A tryptophan on a helix near the C terminus marks this site on the large ribosomal subunit protein eL27 of Caenorhabditis elegans, a surface that mixes leucines and aromatic rings with basic side chains. The binder is a nanobody. Nothing here is assayed: every structure and every effect on binding is a model's prediction.

Target sequence: MGKIMKPGKVVLVLRGKYAGRKAVVVKQQDEGVSDRTYPHAIIAGIDRYPLKVTKDMGKKKIEKRNKLKPFLKVVSYTHLLPTRYSVDVAFDKTNINKEALKAPSKKRKALVEVKSKFEERYKTGKNKWFFTKLRF

Starting nanobody: QVQLVESGGGLVQPGGSLRLSCAASGFTYDESFDTWVRQAPGKGPEWIATINSDGWAAYDDSTKGRFTISRDNAKNTLYLQMTSLKPEDTALYYCAKRVLTERDGDVYEGDYRGPGTQVTVSS

The predicted pose of the binder on its target:
């Protein structure tokens, strides 16, 4: 069960501010720890999605529309639904961890990394489903 | 073409049990997430539970322990087993199906919902 929540696994967020969003597991805690005794994970997702681009757009407009706003959150397994899909993005665990998410300045630094890595992945054209906001 | 049809609703006394079914037809997918939602008159929709194709299920706390979601992949049918029913459980219950299809390295998504089945818990 917990091995399904491996880093890179795409999960659906079921509750909270980001309900309905897709996210990737950054780090899982299958057995819980002293600060959270239940199974939980650090997840990285997309708060504001990239806008569509067309071949007729100029480079500057394409760069602007390729931007995204990430989120980072610690979420209980009971609020996550694993999918069969994964996004191959490696995160620096010294930068992105539960302690960093508690400190505003460290969280901003962590989000800079997430934003950078997601934008790089998005530009490859891979994992289009992960980077597309649900419609209807 | 695609269709979701709920059944099994009705009038039941407090403390009773019901089993809701959601029959799915016409779907082609690589993975799906199936959800039960309920909506009482004058209230917003309330998520009950979601289950993936491997049987991993998640539940809202308000019905956890009384309601069990399950699916039969061979029959393309989603179930909600409800026990210890209360008047507060009175609502229209409907299923929703989110399907994922892989084609040429891309994943395509579809969301569908049924018309619902009425559950009324009253003495």
């Amino acid at each position: 069960m917990g091995k399904i929540m491996k880093p890179g696994k795409v999960v659906l967020v079921l509750r909270g501010k980001y309900a309905g969003r897709k996210a990737v597991v950054v780090k899982q805690q299958d057995e819980g720890v002293s600060d959270r005794t239940y199974p939980h994970a650090i997840i990285a997702g997309i708060d504001r999605y990239p806008l569509k681009v067309t071949k007729d757009m100029g480079k500057k407009k394409i760069e602007k529309r390729n931007k995204l706003k990430p989120f980072l959150k610690v979420v209980s397994y009971t609020h996550l639904l694993p999918t069969r899909y994964s996004v191959d993005v490696a995160f620096d665990k010294t930068n992105i961890n539960k302690e960093a998410l508690k400190a505003p300045s460290k969280k901003r630094k962590a989000l800079v990394e997430v934003k950078s890595k997601f934008e790089e992945r998005y530009k490859t054209g891979k994992n289009k489903w992960f980077f597309t906001k649900l419609r209807f | 073409q695609v269709q979701l049809v709920e059944s099994g609703g009705g009038l039941v006394q407090p403390g009773g049990s019901l089993r809701l079914s959601c029959a799915a037809s016409g779907f082609t997918y690589d993975e799906s997430f199936d959800t039960w939602v309920r909506q009482a008159p004058g209230k917003g929709p309330e998520w009950i539970a979601t289950i993936n194709s491997d049987g991993w299920a998640a539940y809202d706390d308000s019905t956890k322990g009384r309601f069990t979601i399950s699916r039969d992949n061979a029959k393309n049918t989603l179930y909600l087993q409800m026990t210890s029913l209360k008047p507060e459980d009175t609502a229209l219950y409907y299923c929703a199906k989110r399907v994922l299809t892989e084609r040429d390295g891309d994943v395509y998504e579809g969301d569908y919902r049924g018309p619902g089945t009425q559950v009324t818990v009253s003495s």

Numbering is sequential along each chain and follows no antibody scheme. Each step is compared with the reference, the best design so far.

## Step 1: R98Y and E102I

What do R98Y and E102I do in CDR3, where Arg98 grazes target Leu12 and Leu134, and Glu102 grazes target Tyr85?

They make a poorer predicted binder, and the start remains the reference. The variant cannot be placed reliably, so contacts do not explain the loss.

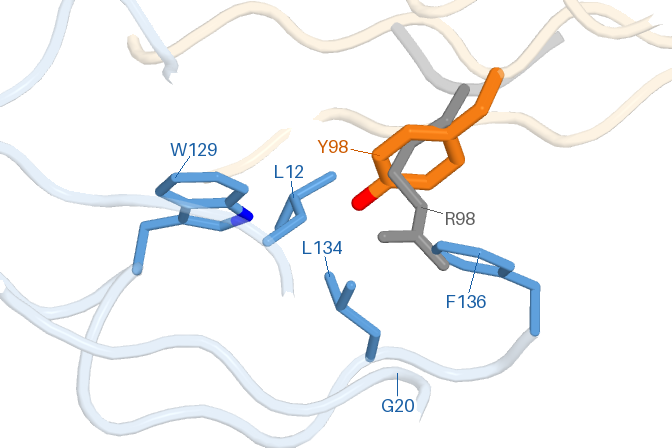
R98Y, with the old side chain gray, the new one orange, and target residues including Leu12 and Leu134 blue. Here and below, any dashes link polar atoms that lie close in one sampled model; only those that persist from model to model count as bonds in the text.

## Step 2: E31F

Glu31 in CDR1 rests against target Arg84, so what follows from E31F?

A better predicted binder, which becomes the reference. Phe31 lies across target Thr83, Arg84 and Tyr85, and binder Glu102 gains a hydrogen bond to Tyr85. The flat ring probably helps by covering more of this stretch.

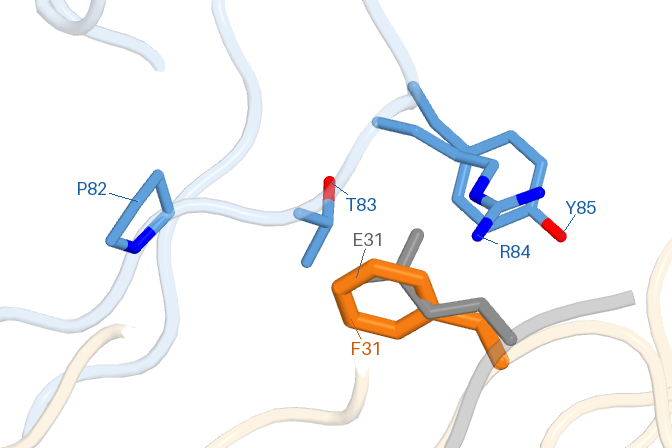
E31F beside target Thr83, Arg84 and Tyr85.

## Step 3: F33W

How does F33W fare in CDR1, where Phe33 meets target Leu12, Leu81 and Thr83?

The variant is a poorer predicted binder, so Phe33 stays. Trp33 keeps both leucines and trades Thr83 for Leu134, while binder Trp47 loses target Leu14 and Arg15. The larger ring may shift how the nanobody sits.

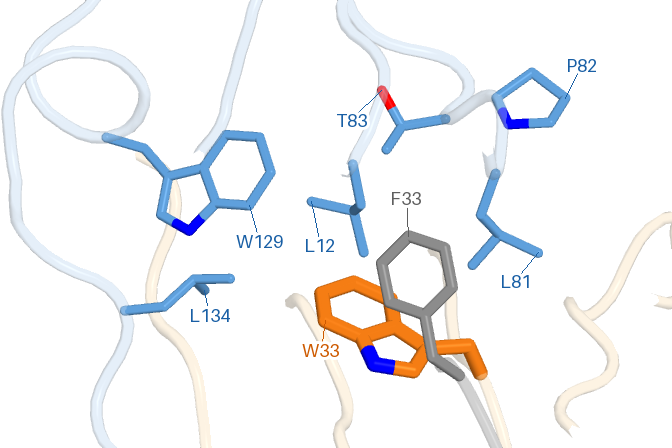
F33W among target Leu12, Leu81 and Leu134.

## Step 4: R98L

With binder Arg98 now lying against target Leu134, what comes of R98L?

This is a slightly poorer predicted binder and is set aside. Leu98 hardly reaches Leu134, probably because it is shorter, and binder Glu102 loses its hydrogen bond to target Tyr85.

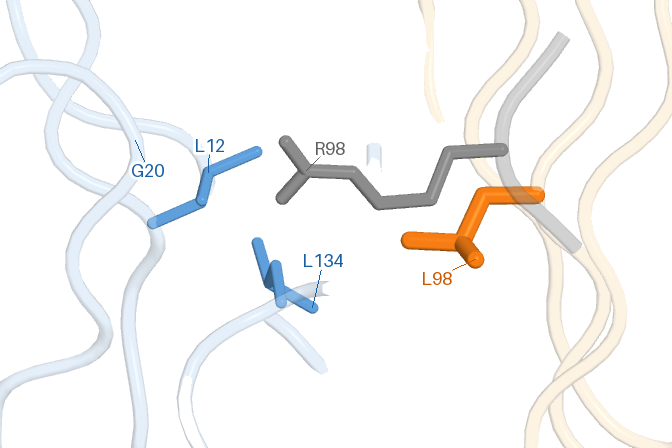
R98L near target Leu12, Gly20 and Leu134.

## Step 5: R98L and D111Y

What if R98L, at that same Leu134 contact, comes with D111Y, where CDR3's Asp111 skims target Arg135?

The pair gives a slightly better predicted binder and is carried forward. Both new side chains meet target Phe136. Only D111Y separates this variant from the previous one, so it earns the credit, plausibly through contact between aromatic rings.

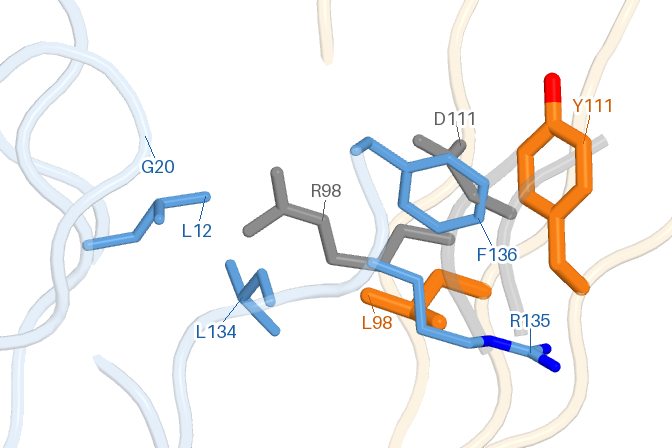
R98L and D111Y with target Leu134, Arg135 and Phe136.

## Step 6: F33T and A58F

Binder Phe33 touches target Leu12, Leu81 and Thr83, and Ala58 in CDR2 also touches Leu81, so how do F33T and A58F turn out?

The result is a far poorer predicted binder with no dependable pose, and both are dropped. Threonine may leave the leucines uncovered, or phenylalanine may crowd Leu81, but the effects cannot be separated.

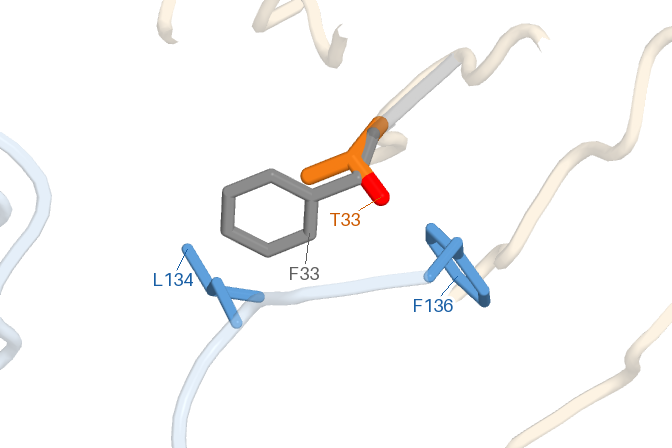
F33T, with the old binder overlaid on the new pose, near target Leu134 and Phe136.

## Step 7: S53T, W56Y, A58I and D106E

In the binder, Ser53 has no lasting contact, Ala58 touches target Leu81, and Asp106 brushes target Lys128. Trp56 spans target Met1, Ile4, Met5, Tyr77, Leu81 and Pro82 and hydrogen-bonds to the Leu80 backbone. What happens with S53T, W56Y, A58I and D106E?

Together they yield a poorer predicted binder, and the reference holds. Thr53 stays unengaged, Ile58 adds target Leu14 and Thr78, and Glu106 forms a salt bridge with Lys128. Tyr56, however, keeps only Met1, Ile4 and Pro82. Losing the broad indole is the likeliest cost, though no variant isolates it.

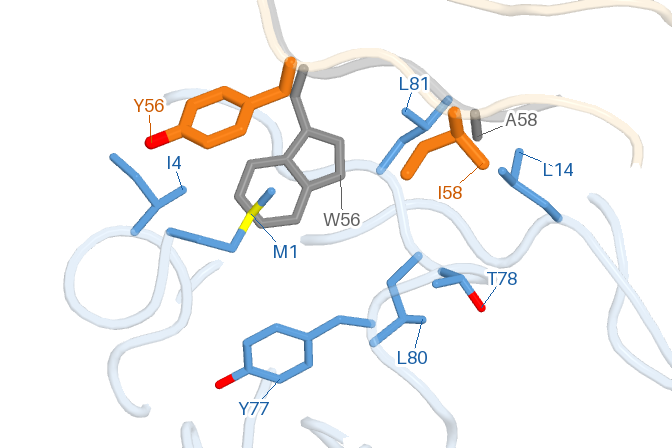
W56Y and A58I with target Met1, Ile4, Leu14, Tyr77 and Leu81.

## Step 8: L98R

Binder Leu98 sits against target Phe136, so what does L98R change?

Predicted binding is about the same, and Leu98 stays. Arg98 meets target Leu134 instead, so one contact may simply offset the other.

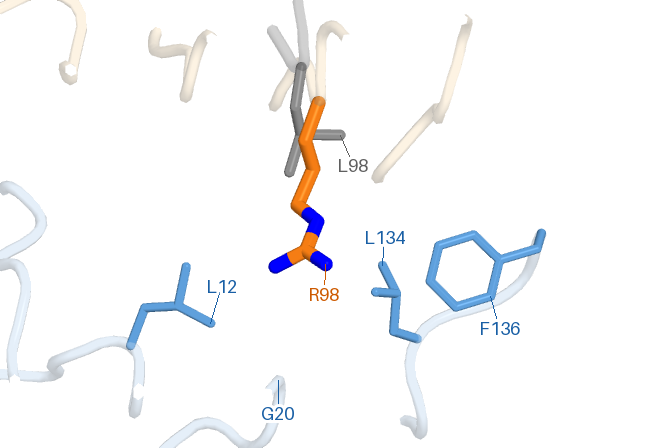
L98R near target Leu134 and Phe136.

## Step 9: A58V, L98R, D106E and Y111F

Binder Ala58 touches target Leu81, Leu98 and Tyr111 share target Phe136, and Asp106 just reaches target Lys128. How do A58V, L98R, D106E and Y111F fare together?

This combination is a better predicted binder and the new reference. Val58 contacts target Leu14, Thr78, His79 and Leu81. Arg98 meets target Leu134 and hydrogen-bonds to the Arg135 backbone, Glu106 settles against Lys128, and Phe111 keeps Phe136. Valine plausibly fills space that alanine leaves open, but the gain belongs to the set.

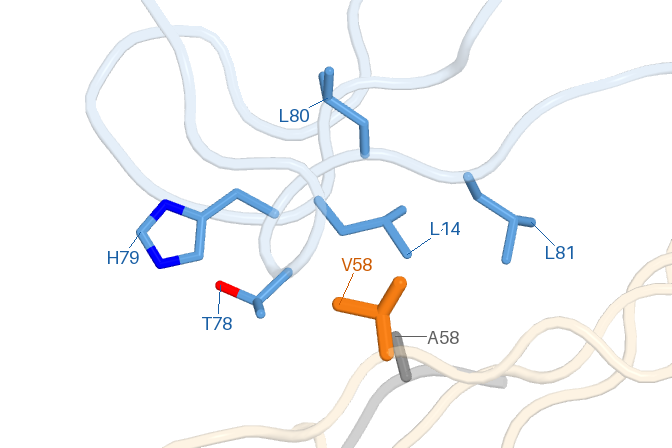
A58V among target Leu14, Thr78, His79 and Leu81.

## Step 10: F31N and T50I

What of F31N and T50I, when binder Phe31 covers target Thr83 and Arg84, and CDR2's Thr50 touches target Leu14 and Leu81?

The variant is probably a poorer predicted binder and is not kept. Asn31 hydrogen-bonds to target Arg84 and Tyr85 but gives up Thr83, while Ile50 meets the same leucines. The new bonds may not repay the cost of shedding water, though either substitution could be responsible.

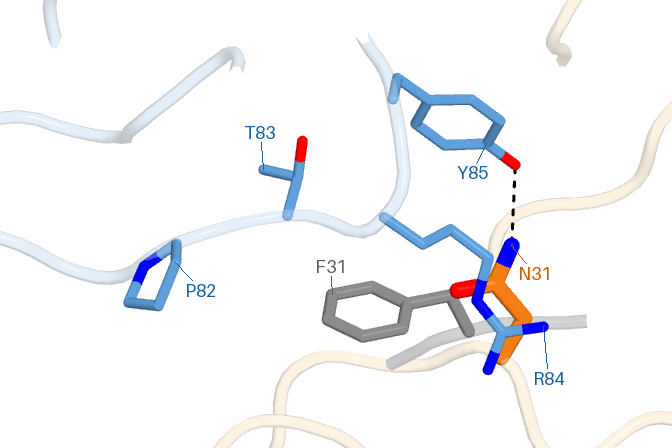
F31N beside target Thr83, Arg84 and Tyr85.

## Step 11: F31D and E106D

With binder Phe31 still on target Thr83 and Arg84, and Glu106 on target Lys128, where do F31D and E106D lead?

To a comparable predicted binder, leaving the reference unchanged. Asp31 keeps only Arg84, while Asp106 retains Lys128 and hydrogen-bonds to the target backbone there and at Trp129. A loss at one position may balance a gain at the other.

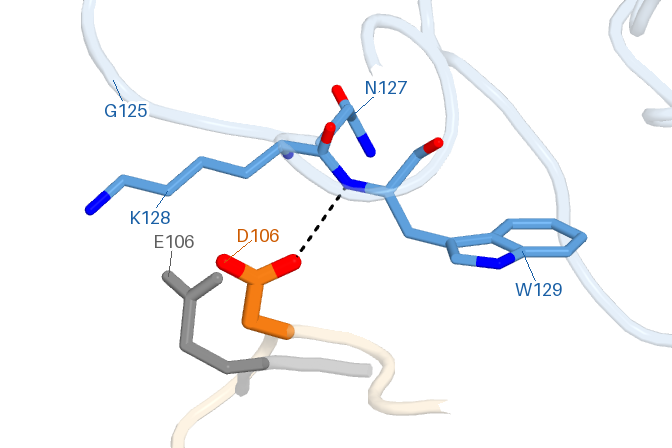
E106D near target Lys128 and Trp129.

## Step 12: F33I and F111Y

Binder Phe33 lies on target Leu12 and Leu81, and Phe111 on target Phe136, so what do F33I and F111Y bring?

They produce a better predicted binder, and both enter the reference. Ile33 keeps the two leucines, and Tyr111 adds target Arg135 to Phe136. A branched aliphatic side chain may fit the leucines more snugly, but its share of the gain is unknown.

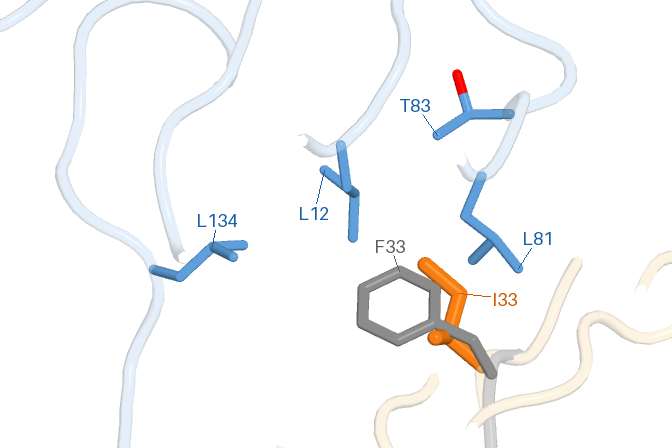
F33I among target Leu12, Leu81, Thr83 and Leu134.

## Step 13: Y59E and E106W

How do Y59E and E106W play out, given that CDR2's Tyr59 grazes target Arg15 and Glu106 lies against target Lys128?

This variant is a much poorer predicted binder and is discarded. Without a trustworthy pose, contacts offer no explanation.

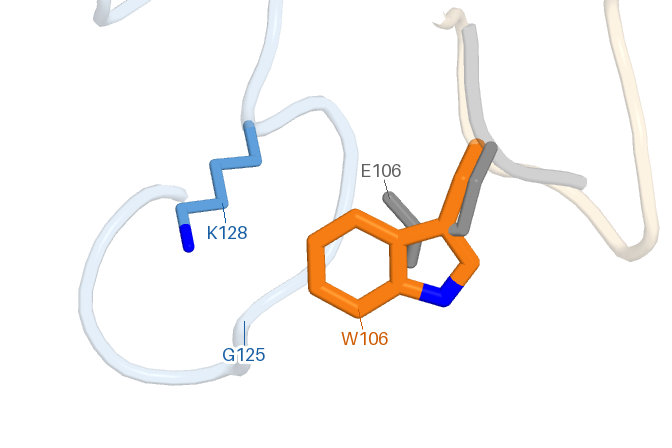
E106W near target Gly125 and Lys128.

## Step 14: R98L

Now that binder Arg98 touches target Leu134 and hydrogen-bonds to the Arg135 backbone, what does R98L do?

It gives a poorer predicted binder, so arginine stays. Leu98 only skims Leu134, and its side chain cannot form that bond. This may be why the exchange matters more than in steps 4 and 8, where arginine lacks the bond.

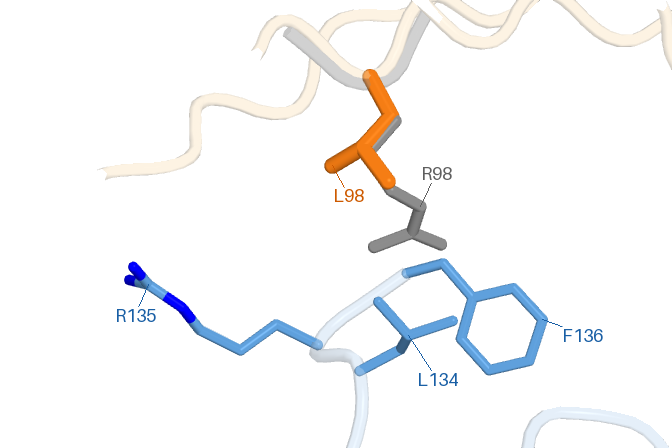
R98L beside target Leu134, Arg135 and Phe136.

## What does this target want from a binder?

The best design of the series comes from step 12. It differs from the start by E31F, F33I, A58V, D106E and D111Y, and is a far better predicted binder with a confidently modelled interface.

Its sequence: QVQLVESGGGLVQPGGSLRLSCAASGFTYDFSIDTWVRQAPGKGPEWIATINSDGWAVYDDSTKGRFTISRDNAKNTLYLQMTSLKPEDTALYYCAKRVLTERDGEVYEGYYRGPGTQVTVSS

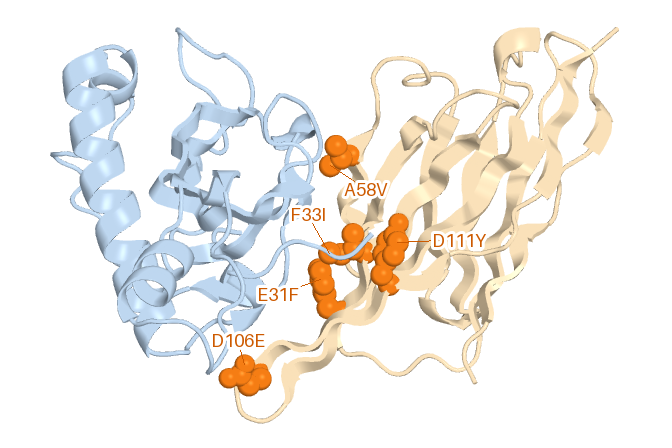
The whole complex, with the target pale blue, the binder pale orange and side chains that differ from the start as orange spheres.

The predictions favor well-fitted nonpolar cover for target Leu12, Leu14 and Leu81, supplied by binder Ile33, Trp47, Thr50 and Val58. Binder Trp56 spreads from target Ile4 and Met5 to Pro82, while Leu100 and Val107 cover target Tyr85 and Trp129.

They also favor aromatic rings at binder positions 31 and 111, against target Arg84 and Phe136, the two gains traceable to single substitutions. Polar groups complete the modelled interface: binder Asn52, Trp56, Arg98 and Glu109 hydrogen-bond to the target backbone, Asp61 pairs with target Arg15, and an acidic residue at 106 sits by target Lys128.

The predictions disfavor tryptophan at binder position 33, and leucine at 98 once arginine reaches the target backbone. Binder Thr33, Tyr56, Phe58, Glu59, Tyr98, Ile102 and Trp106 also call for caution, although each appears only alongside other substitutions.